Interviewer: The target is an ASCH domain-containing protein from Burkholderia: MNHHVIEFAPPAEGLDGVLPFNTFRIGKVWAGRVKDGDTVYLMDKKKMLIFGRATVGAVFTGKLRELADTHAVFNHNQIDNPDVESAPVRLIASMQKRYGPHIAHDNKLTTVIYLRRIADETEYSDHPPGRLDC

The starting binder is an 80-residue minibinder: MSKEEIEKVRDILDEIVEELIEESVDIKEQKDYSKIKTLEKLEEGFNMLAVLVPDKEISELLREASKDIKFVIKHLKEAQ

Computed backbone of the complex, before any changes:
């Protein structure tokens, strides 16, 4: 079973909530890597450390502007900002800062990956499955 | 070349370019700007291959990839 690793550069917010969130990736390669129902590992890119797992929900590919207009409000870095009307503009601006405006332009092919954190069983439990601490 | 072979080339080039775009973030964060020269050689290499290959669709795919690499280089130079 192949599980892909999705990297997140710090500061990365909104990655530990119980509600679904998404990430934007330039291009279409990620749309060929993952599909609805897959399990992925999440990695803090600065620490090079896996910090959890998620289930892949929907995956969308399309033009950056159109995807941002629909999906930016659920992006992990936007989800805690109450100004939902500005989420598409903020998301696109952040991508332009990251990649430059000639790459991150309105018509750029982009992939949006929806994720929901898997509530991991603590690996520090010293009990078999189904047993509670004594 | 067949449509299937042209699409395989497109997929390979897309994967290379998308990886280079993501690597540019690391180059910028680590300030490893010596890698700009490597990217410039790759850009020129794709332009040269575009001139040499006889298939017109493959040549255009190489030029599109080279253009994206050029934009990556431009952004890195501006960040320098």
């Amino acid at each position: 079973m192949n599980h892909h690793v999705i990297e997140f550069a710090p500061p990365a917010e909104g990655l530990d909530g119980v509600l679904p969130f998404n990430t934007f990736r330039i291009g279409k390669v990620w749309a060929g890597r993952v599909k609805d129902g897959d399990t992925v590992y999440l990695m803090d890119k600065k620490k090079m450390l896996i910090f959890g797992r998620a289930t892949v929900g929907a995956v969308f590919t399309g033009k950056l502007r159109e995807l941002a207009d629909t999906h930016a409000v659920f992006n992990h870095n936007q989800i805690d900002n109450p100004d939902v009307e500005s989420a598409p503009v903020r998301l696109i601006a952040s991508m332009q800062k990251r990649y430059g405006p000639h790459i991150a332009h309105d018509n750029k092919l982009t992939t949006v990956i929806y994720l929901r954190r898997i509530a991991d069983e603590t690996e520090y439990s010293d009990h078999p499955p189904g047993r509670l601490d004594c | 070349m067949s449509k299937e072979e042209i699409e395989k080339v497109r997929d390979i080039l897309d994967e290379i370019v998308e990886e280079l775009i993501e690597e540019s973030v690391d180059i910028k964060e680590q300030k490893d700007y010596s890698k700009i020269k490597t990217l410039e050689k790759l850009e020129e290499g794709f332009n040269m291959l575009a001139v040499l290959v006889p298939d017109k669709e493959i040549s255009e795919l190489l030029r599109e990839a080279s253009k994206d690499i050029k934009f990556v280089i431009k952004h890195l130079k501006e960040a320098q």

Where do they meet?

Designer: Binder helix 1 runs along target residues Ile26 to Val29 and reaches Arg98 and Tyr99, while helix 3 covers the target's Tyr99 to Ile103 stretch. Binder aspartates form salt bridges with target Lys28, Lys45 and Lys108. All structures and outcomes here are computed, with no measurement behind them. Each design mutates the incumbent, the best binder so far, and is compared with it.

Interviewer: Would valine 25 to leucine, with aspartate 68 to alanine, make a stronger or a weaker candidate?

Designer: Far weaker, by prediction. Val25 rests against target Arg98 and Tyr99, and Asp68 pairs with target Lys108. Alanine cannot keep that salt bridge, but the variant has no reliable placement, and either mutation could be responsible.

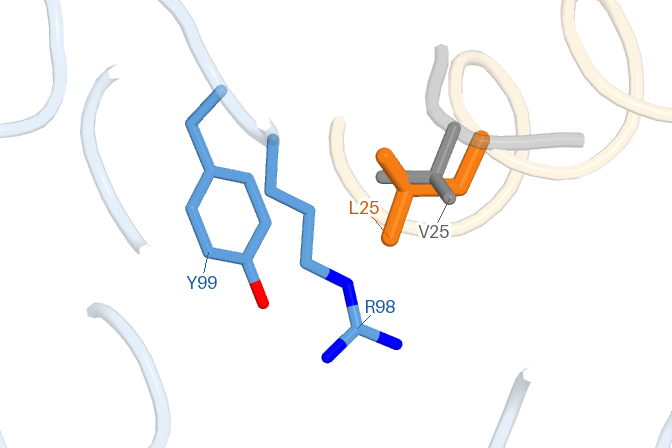
Valine 25 to leucine beside target Arg98 and Tyr99, with the old side chain gray, the new one orange and target residues blue. Dashes in these pictures mark polar contacts in a single prediction; the text goes by what most predictions agree on, which may be fewer bonds.

Interviewer: Would you expect valine 25 to lysine, with aspartate 68 to glutamine, to loosen the hold?

Designer: Yes, the predicted hold loosens greatly, and no clear pose emerges. Lysine would bring positive charge near target Arg98, while glutamine removes the charge facing target Lys108. Both are plausible costs.

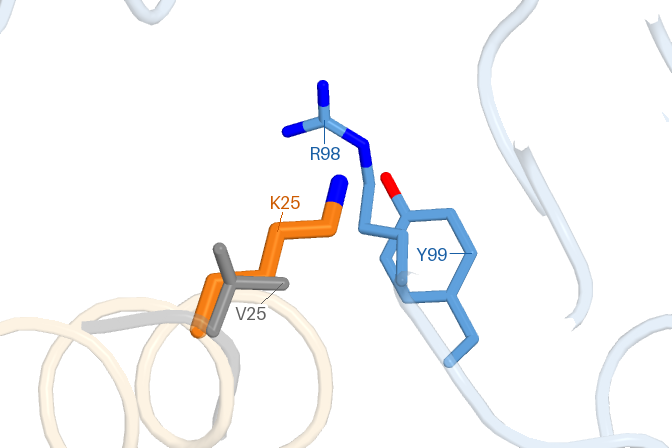
Valine 25 to lysine, overlaid on the earlier pose, near target Arg98 and Tyr99.

Interviewer: Is binding gained or reduced with glutamate 18 to valine and histidine 75 to lysine?

Designer: Reduced, in the prediction. Glu18 hydrogen-bonds to the target backbone at Lys28 and Val29, and His75 does so at Gly100. Valine's side chain cannot hydrogen-bond and lysine lacks a ring, but the pose is too uncertain to show what matters.

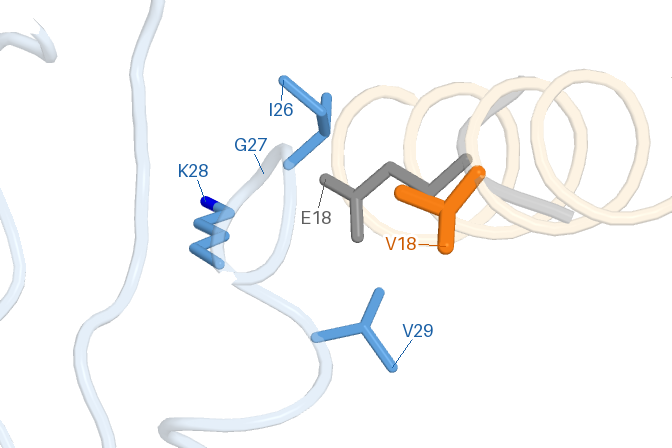
Glutamate 18 to valine, overlaid on the earlier pose, beside target Ile26 through Val29.

Interviewer: What would you expect from the binder's lysine 28 to aspartate?

Designer: Expect roughly unchanged binding. The lysine donates hydrogen bonds to the backbone of target Lys97 and Arg98, whereas aspartate finds no lasting contact. Those bonds appear dispensable while the rest is intact. A tie leaves the incumbent in place.

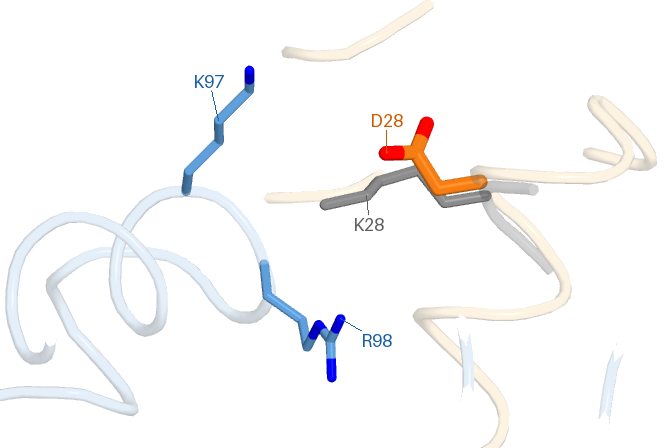
Binder lysine 28 to aspartate near target Lys97 and Arg98.

Interviewer: Does phenylalanine 71 to tyrosine, with histidine 75 to phenylalanine, give a stronger or a weaker candidate?

Designer: Neither; it is predicted to be about equivalent. Tyr71 keeps the packing against target His102 and Ile103. Phe75 loses the backbone hydrogen bond but still covers target Tyr99 and Gly100, so similar rings may do similar work.

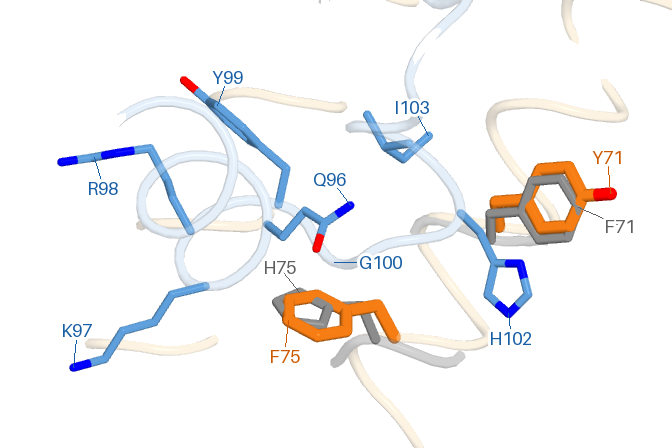
Histidine 75 to phenylalanine and phenylalanine 71 to tyrosine around target Tyr99, Gly100, His102 and Ile103.

Interviewer: Would phenylalanine 71 to histidine, with valine 72 to tyrosine, loosen the hold?

Designer: Yes, the modelled hold loosens. His71 hydrogen-bonds to target His102 but leaves Ile103, while Tyr72 touches target Tyr99 as well as Ile103. Binder Glu19 gains a salt bridge to target Arg33, but binder Asp14 and Glu18 lose target Lys28 and Val29, respectively. The mutations may shift how helix 1 sits.

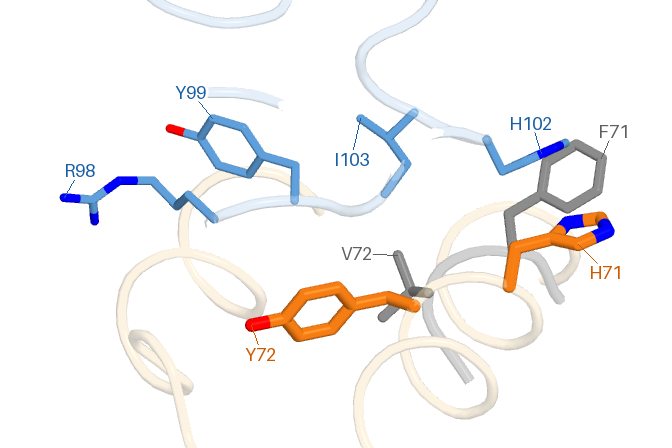
Phenylalanine 71 to histidine and valine 72 to tyrosine near target Tyr99, His102 and Ile103.

Interviewer: Is binding gained or reduced with valine 25 to tryptophan and histidine 75 to phenylalanine?

Designer: Predicted binding is reduced, with no dependable pose. Tryptophan may be too bulky for valine's place against target Arg98 and Tyr99. Phe75 is tolerated alongside Tyr71, which casts suspicion on position 25 without settling the matter.

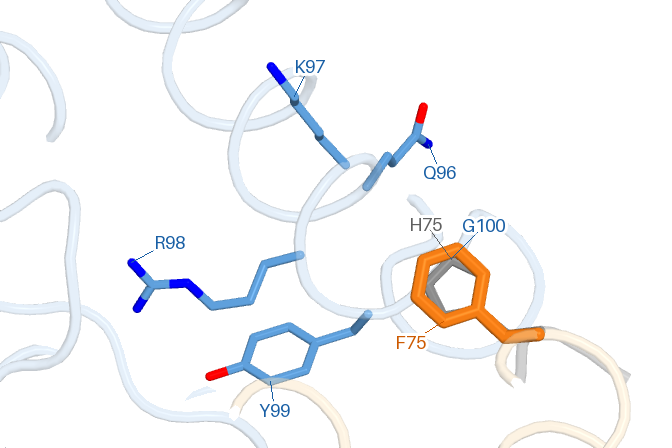
Histidine 75 to phenylalanine beside target Gln96 through Gly100.

Interviewer: What would you expect from histidine 75 to tryptophan?

Designer: Expect about the same binding. The larger ring keeps target Tyr99 and Gly100, reaches Pro101, and moves its backbone hydrogen bond from Gly100 to Arg98. Binder Val72 loses target Ile103, perhaps offsetting the added contact.

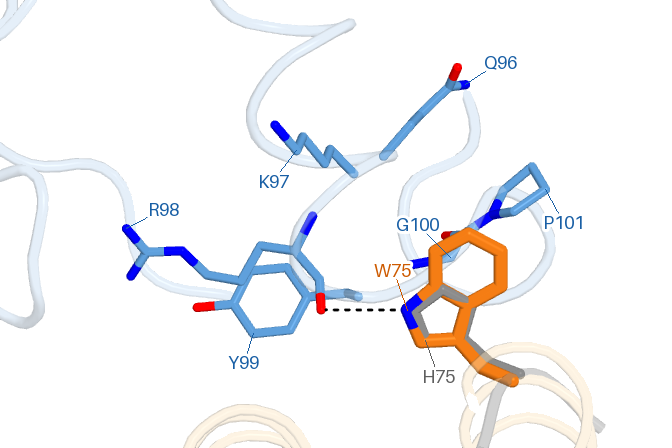
Histidine 75 to tryptophan beside target Gln96 through Pro101.

Interviewer: Would histidine 75 to phenylalanine alone be stronger or weaker?

Designer: Neither; the prediction is about level. Packing on target Tyr99 and Gly100 survives without the backbone bond, and binder Lys74 gains a hydrogen bond to target His102. This suggests that the ring matters more than histidine's own bond.

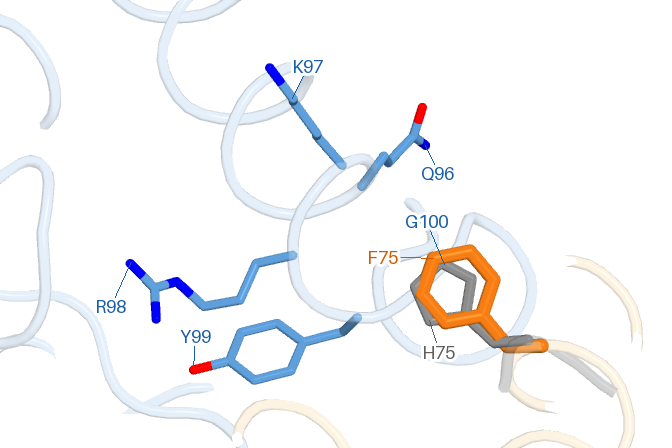
Histidine 75 to phenylalanine near target Arg98, Tyr99 and Gly100.

Interviewer: Would the binder's lysine 28 to aspartate, with histidine 75 to tyrosine, loosen its hold?

Designer: Yes, sharply, in the prediction, and the placement becomes uncertain. Both original residues bond to the target backbone between Lys97 and Gly100. Since Asp28 alone is tolerated, the cost could come from tyrosine or from disturbing both anchors together.

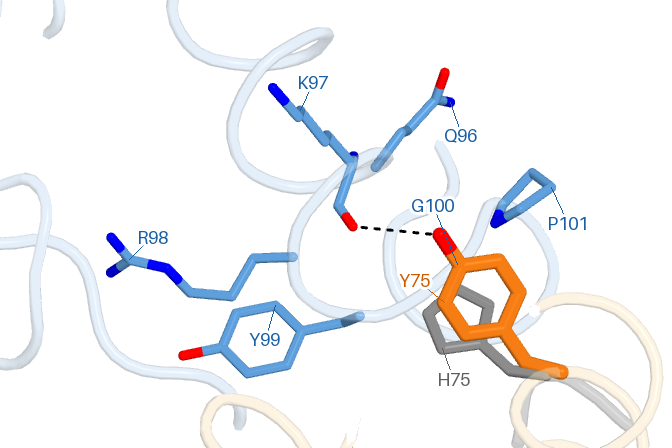
Histidine 75 to tyrosine beside target Gln96 through Pro101.

Interviewer: Is binding gained or reduced with glutamate 15 to tyrosine?

Designer: Gained, by prediction, and this design becomes the incumbent. Both side chains lie against target Val29 from helix 1, but an aromatic ring probably suits that nonpolar neighbour better than a carboxylate. Binder Glu19 also gains a salt bridge to target Arg33, which may contribute.

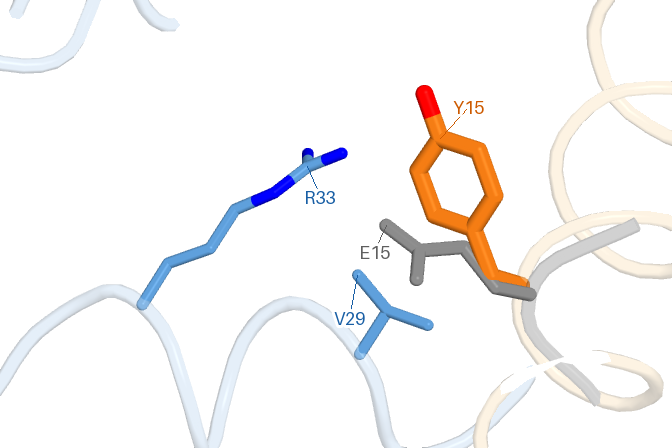
Glutamate 15 to tyrosine near target Val29 and Arg33.

Interviewer: What would you expect from adding glutamate 22 to tryptophan and lysine 74 to glutamine?

Designer: Expect weaker binding. Glu22 packs against and hydrogen-bonds to target Tyr99. Trp22 instead meets target Val29, Trp30 and Arg33 and bonds to the Ile26 backbone. Gln74 only grazes target His102, where lysine packs. The new contacts apparently fail to repay the losses.

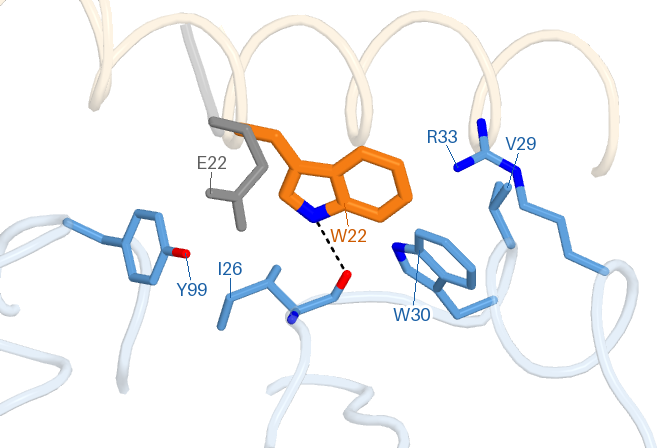
Glutamate 22 to tryptophan among target Ile26, Val29, Trp30, Arg33 and Tyr99.

Interviewer: Would isoleucine 21 to aspartate, with histidine 75 to valine, be stronger or weaker?

Designer: Much weaker, as computed, with no trustworthy pose. Ile21 sits against target Tyr99 and Ile103, where burying a charge is likely costly. Valine also removes the ring facing target Tyr99 and Gly100, so the blame cannot be divided.

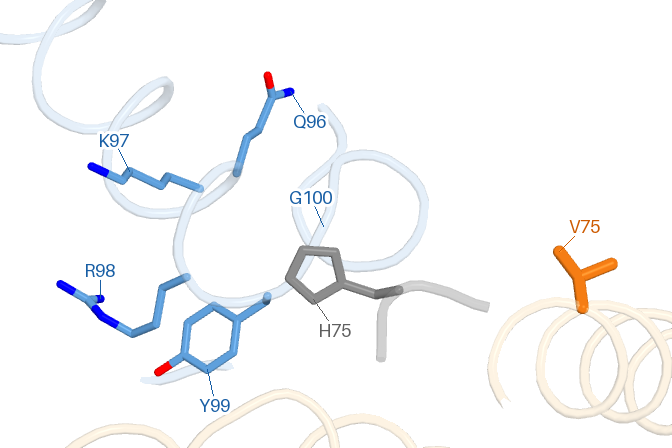
Histidine 75 to valine, overlaid on the earlier pose, beside target Gln96 through Gly100.

Interviewer: Would glutamate 18 to histidine, with aspartate 68 to glutamate, loosen the hold?

Designer: No, the predicted hold tightens, and both join Tyr15 in the incumbent. His18 stays against target Val29 but bonds to the target backbone at Ile26 instead of Lys28 and Val29. Glu68 keeps the bridge to target Lys108 without aspartate's contact with Ile103, and binder Tyr15 leaves target Val29. These contacts do not readily explain the gain.

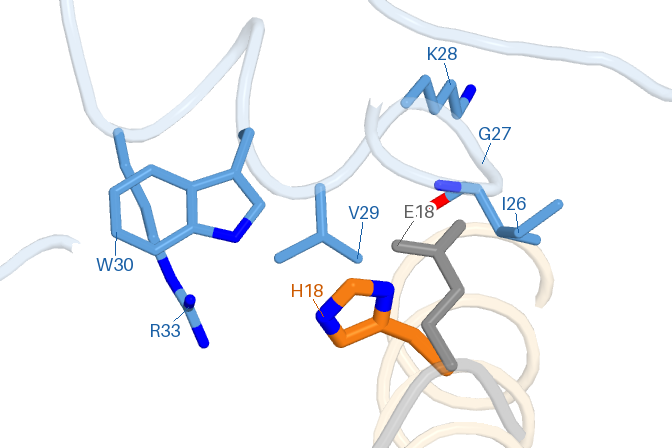
Glutamate 18 to histidine near target Ile26, Gly27, Lys28 and Val29.

Interviewer: Is binding gained or reduced by returning histidine 18 to glutamate?

Designer: Neither; predicted binding is about unchanged, so His18 stays. Glutamate restores the backbone bonds to target Lys28 and Val29, and binder Tyr15 regains its packing. That points to Glu68 as the source of the preceding gain, perhaps because a longer side chain reaches target Lys108 more comfortably.

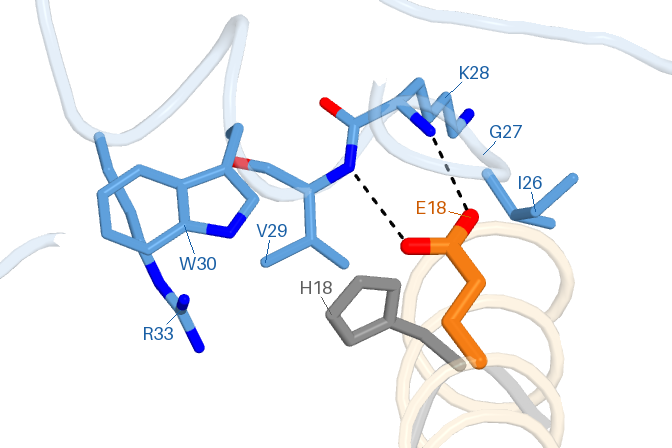
Histidine 18 to glutamate near target Ile26, Gly27, Lys28 and Val29.

Interviewer: What would you expect from histidine 75 to leucine?

Designer: Expect far weaker binding. In the incumbent, His75 covers target Tyr99 and Gly100 and bonds to the Arg98 backbone; leucine retains only Tyr99. Binder Lys28 also loses its bond to target Lys97, and binder Val72 leaves target Ile103. Given phenylalanine's earlier tolerance, this loop seems to want a flat ring more than mere hydrophobicity.

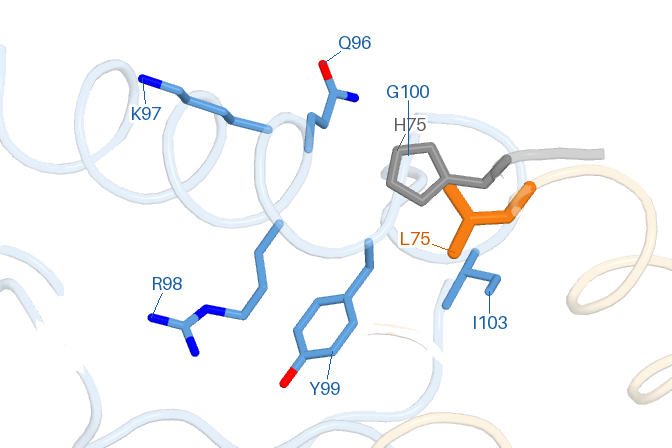
Histidine 75 to leucine near target Lys97 through Gly100 and Ile103.

Interviewer: Would phenylalanine 71 to asparagine, with histidine 75 to phenylalanine, be stronger or weaker?

Designer: Far weaker, as modelled. Asn71 keeps target His102 but loses Ile103. Phe75 preserves its packing, yet neither it nor binder Lys28 bonds to target Arg98. Since Phe75 is neutral in the starting design, Asn71 is the likelier cause.

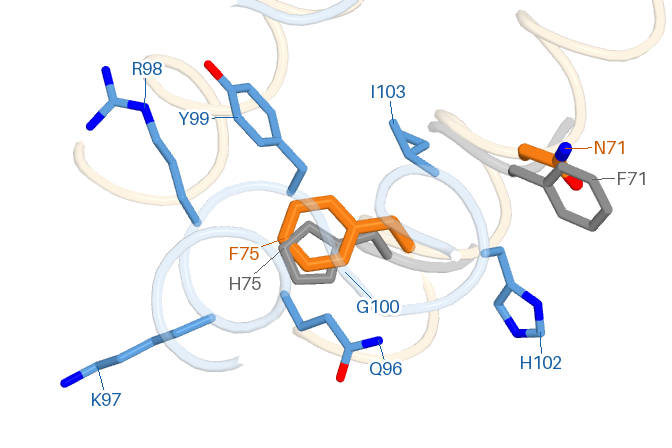
Histidine 75 to phenylalanine and phenylalanine 71 to asparagine around target Arg98, Tyr99, His102 and Ile103.

Interviewer: Would phenylalanine 71 to asparagine alone loosen the hold?

Designer: Yes, the predicted hold loosens greatly, so this mutation suffices for a large loss. Here Asn71 still touches target His102 and Ile103, so lost partners do not explain it. A small polar amide presumably covers them less well than a phenyl ring.

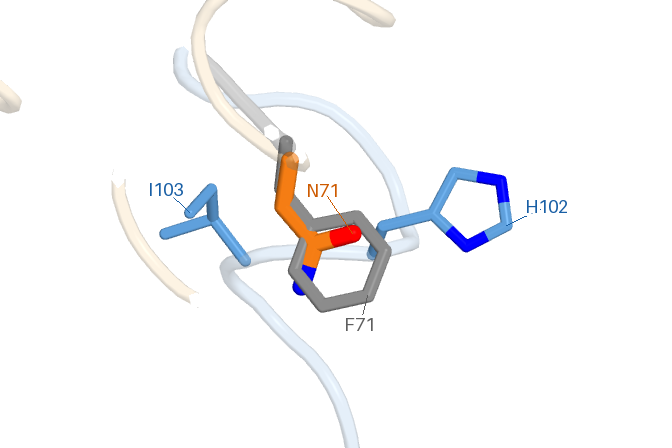
Phenylalanine 71 to asparagine beside target His102 and Ile103.

Interviewer: Which design comes out best overall?

Designer: The one carrying glutamate 15 to tyrosine, glutamate 18 to histidine and aspartate 68 to glutamate. It is predicted to bind far better than the start, with a confidently modelled interface.

Its sequence is: MSKEEIEKVRDILDYIVHELIEESVDIKEQKDYSKIKTLEKLEEGFNMLAVLVPDKEISELLREASKEIKFVIKHLKEAQ

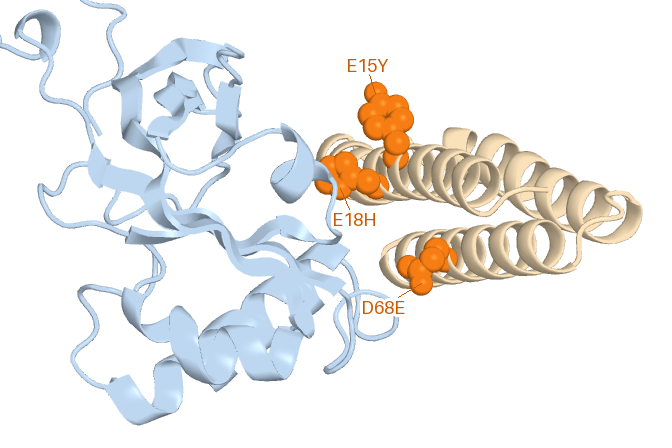
The final complex, with the target pale blue, the binder pale orange and side chains differing from the start as orange spheres.

Interviewer: What does this target want from a binder?

Designer: The predictions favor keeping a nonpolar centre, with binder Ile21, Val25, Phe71 and Val72 against the target's Arg98 to Ile103 stretch. Position 71 does best with phenylalanine or, apparently, tyrosine. Position 75 accepts histidine, phenylalanine or tryptophan, though tyrosine fares badly alongside Asp28.

Around that centre, they favor tyrosine at binder position 15, a partner for the target backbone at 18, either histidine or glutamate, and glutamate at 68 facing target Lys108. Other binder acids pair with target Lys28, Arg33 and Lys45, though no mutation probes them.

The clearest things to avoid are asparagine at 71 and leucine at 75. Predicted binding also falls with aspartate at 21, tryptophan at 22, larger residues at 25 or 72, and uncharged ones at 68, but those warnings are less certain because each comes from paired mutations.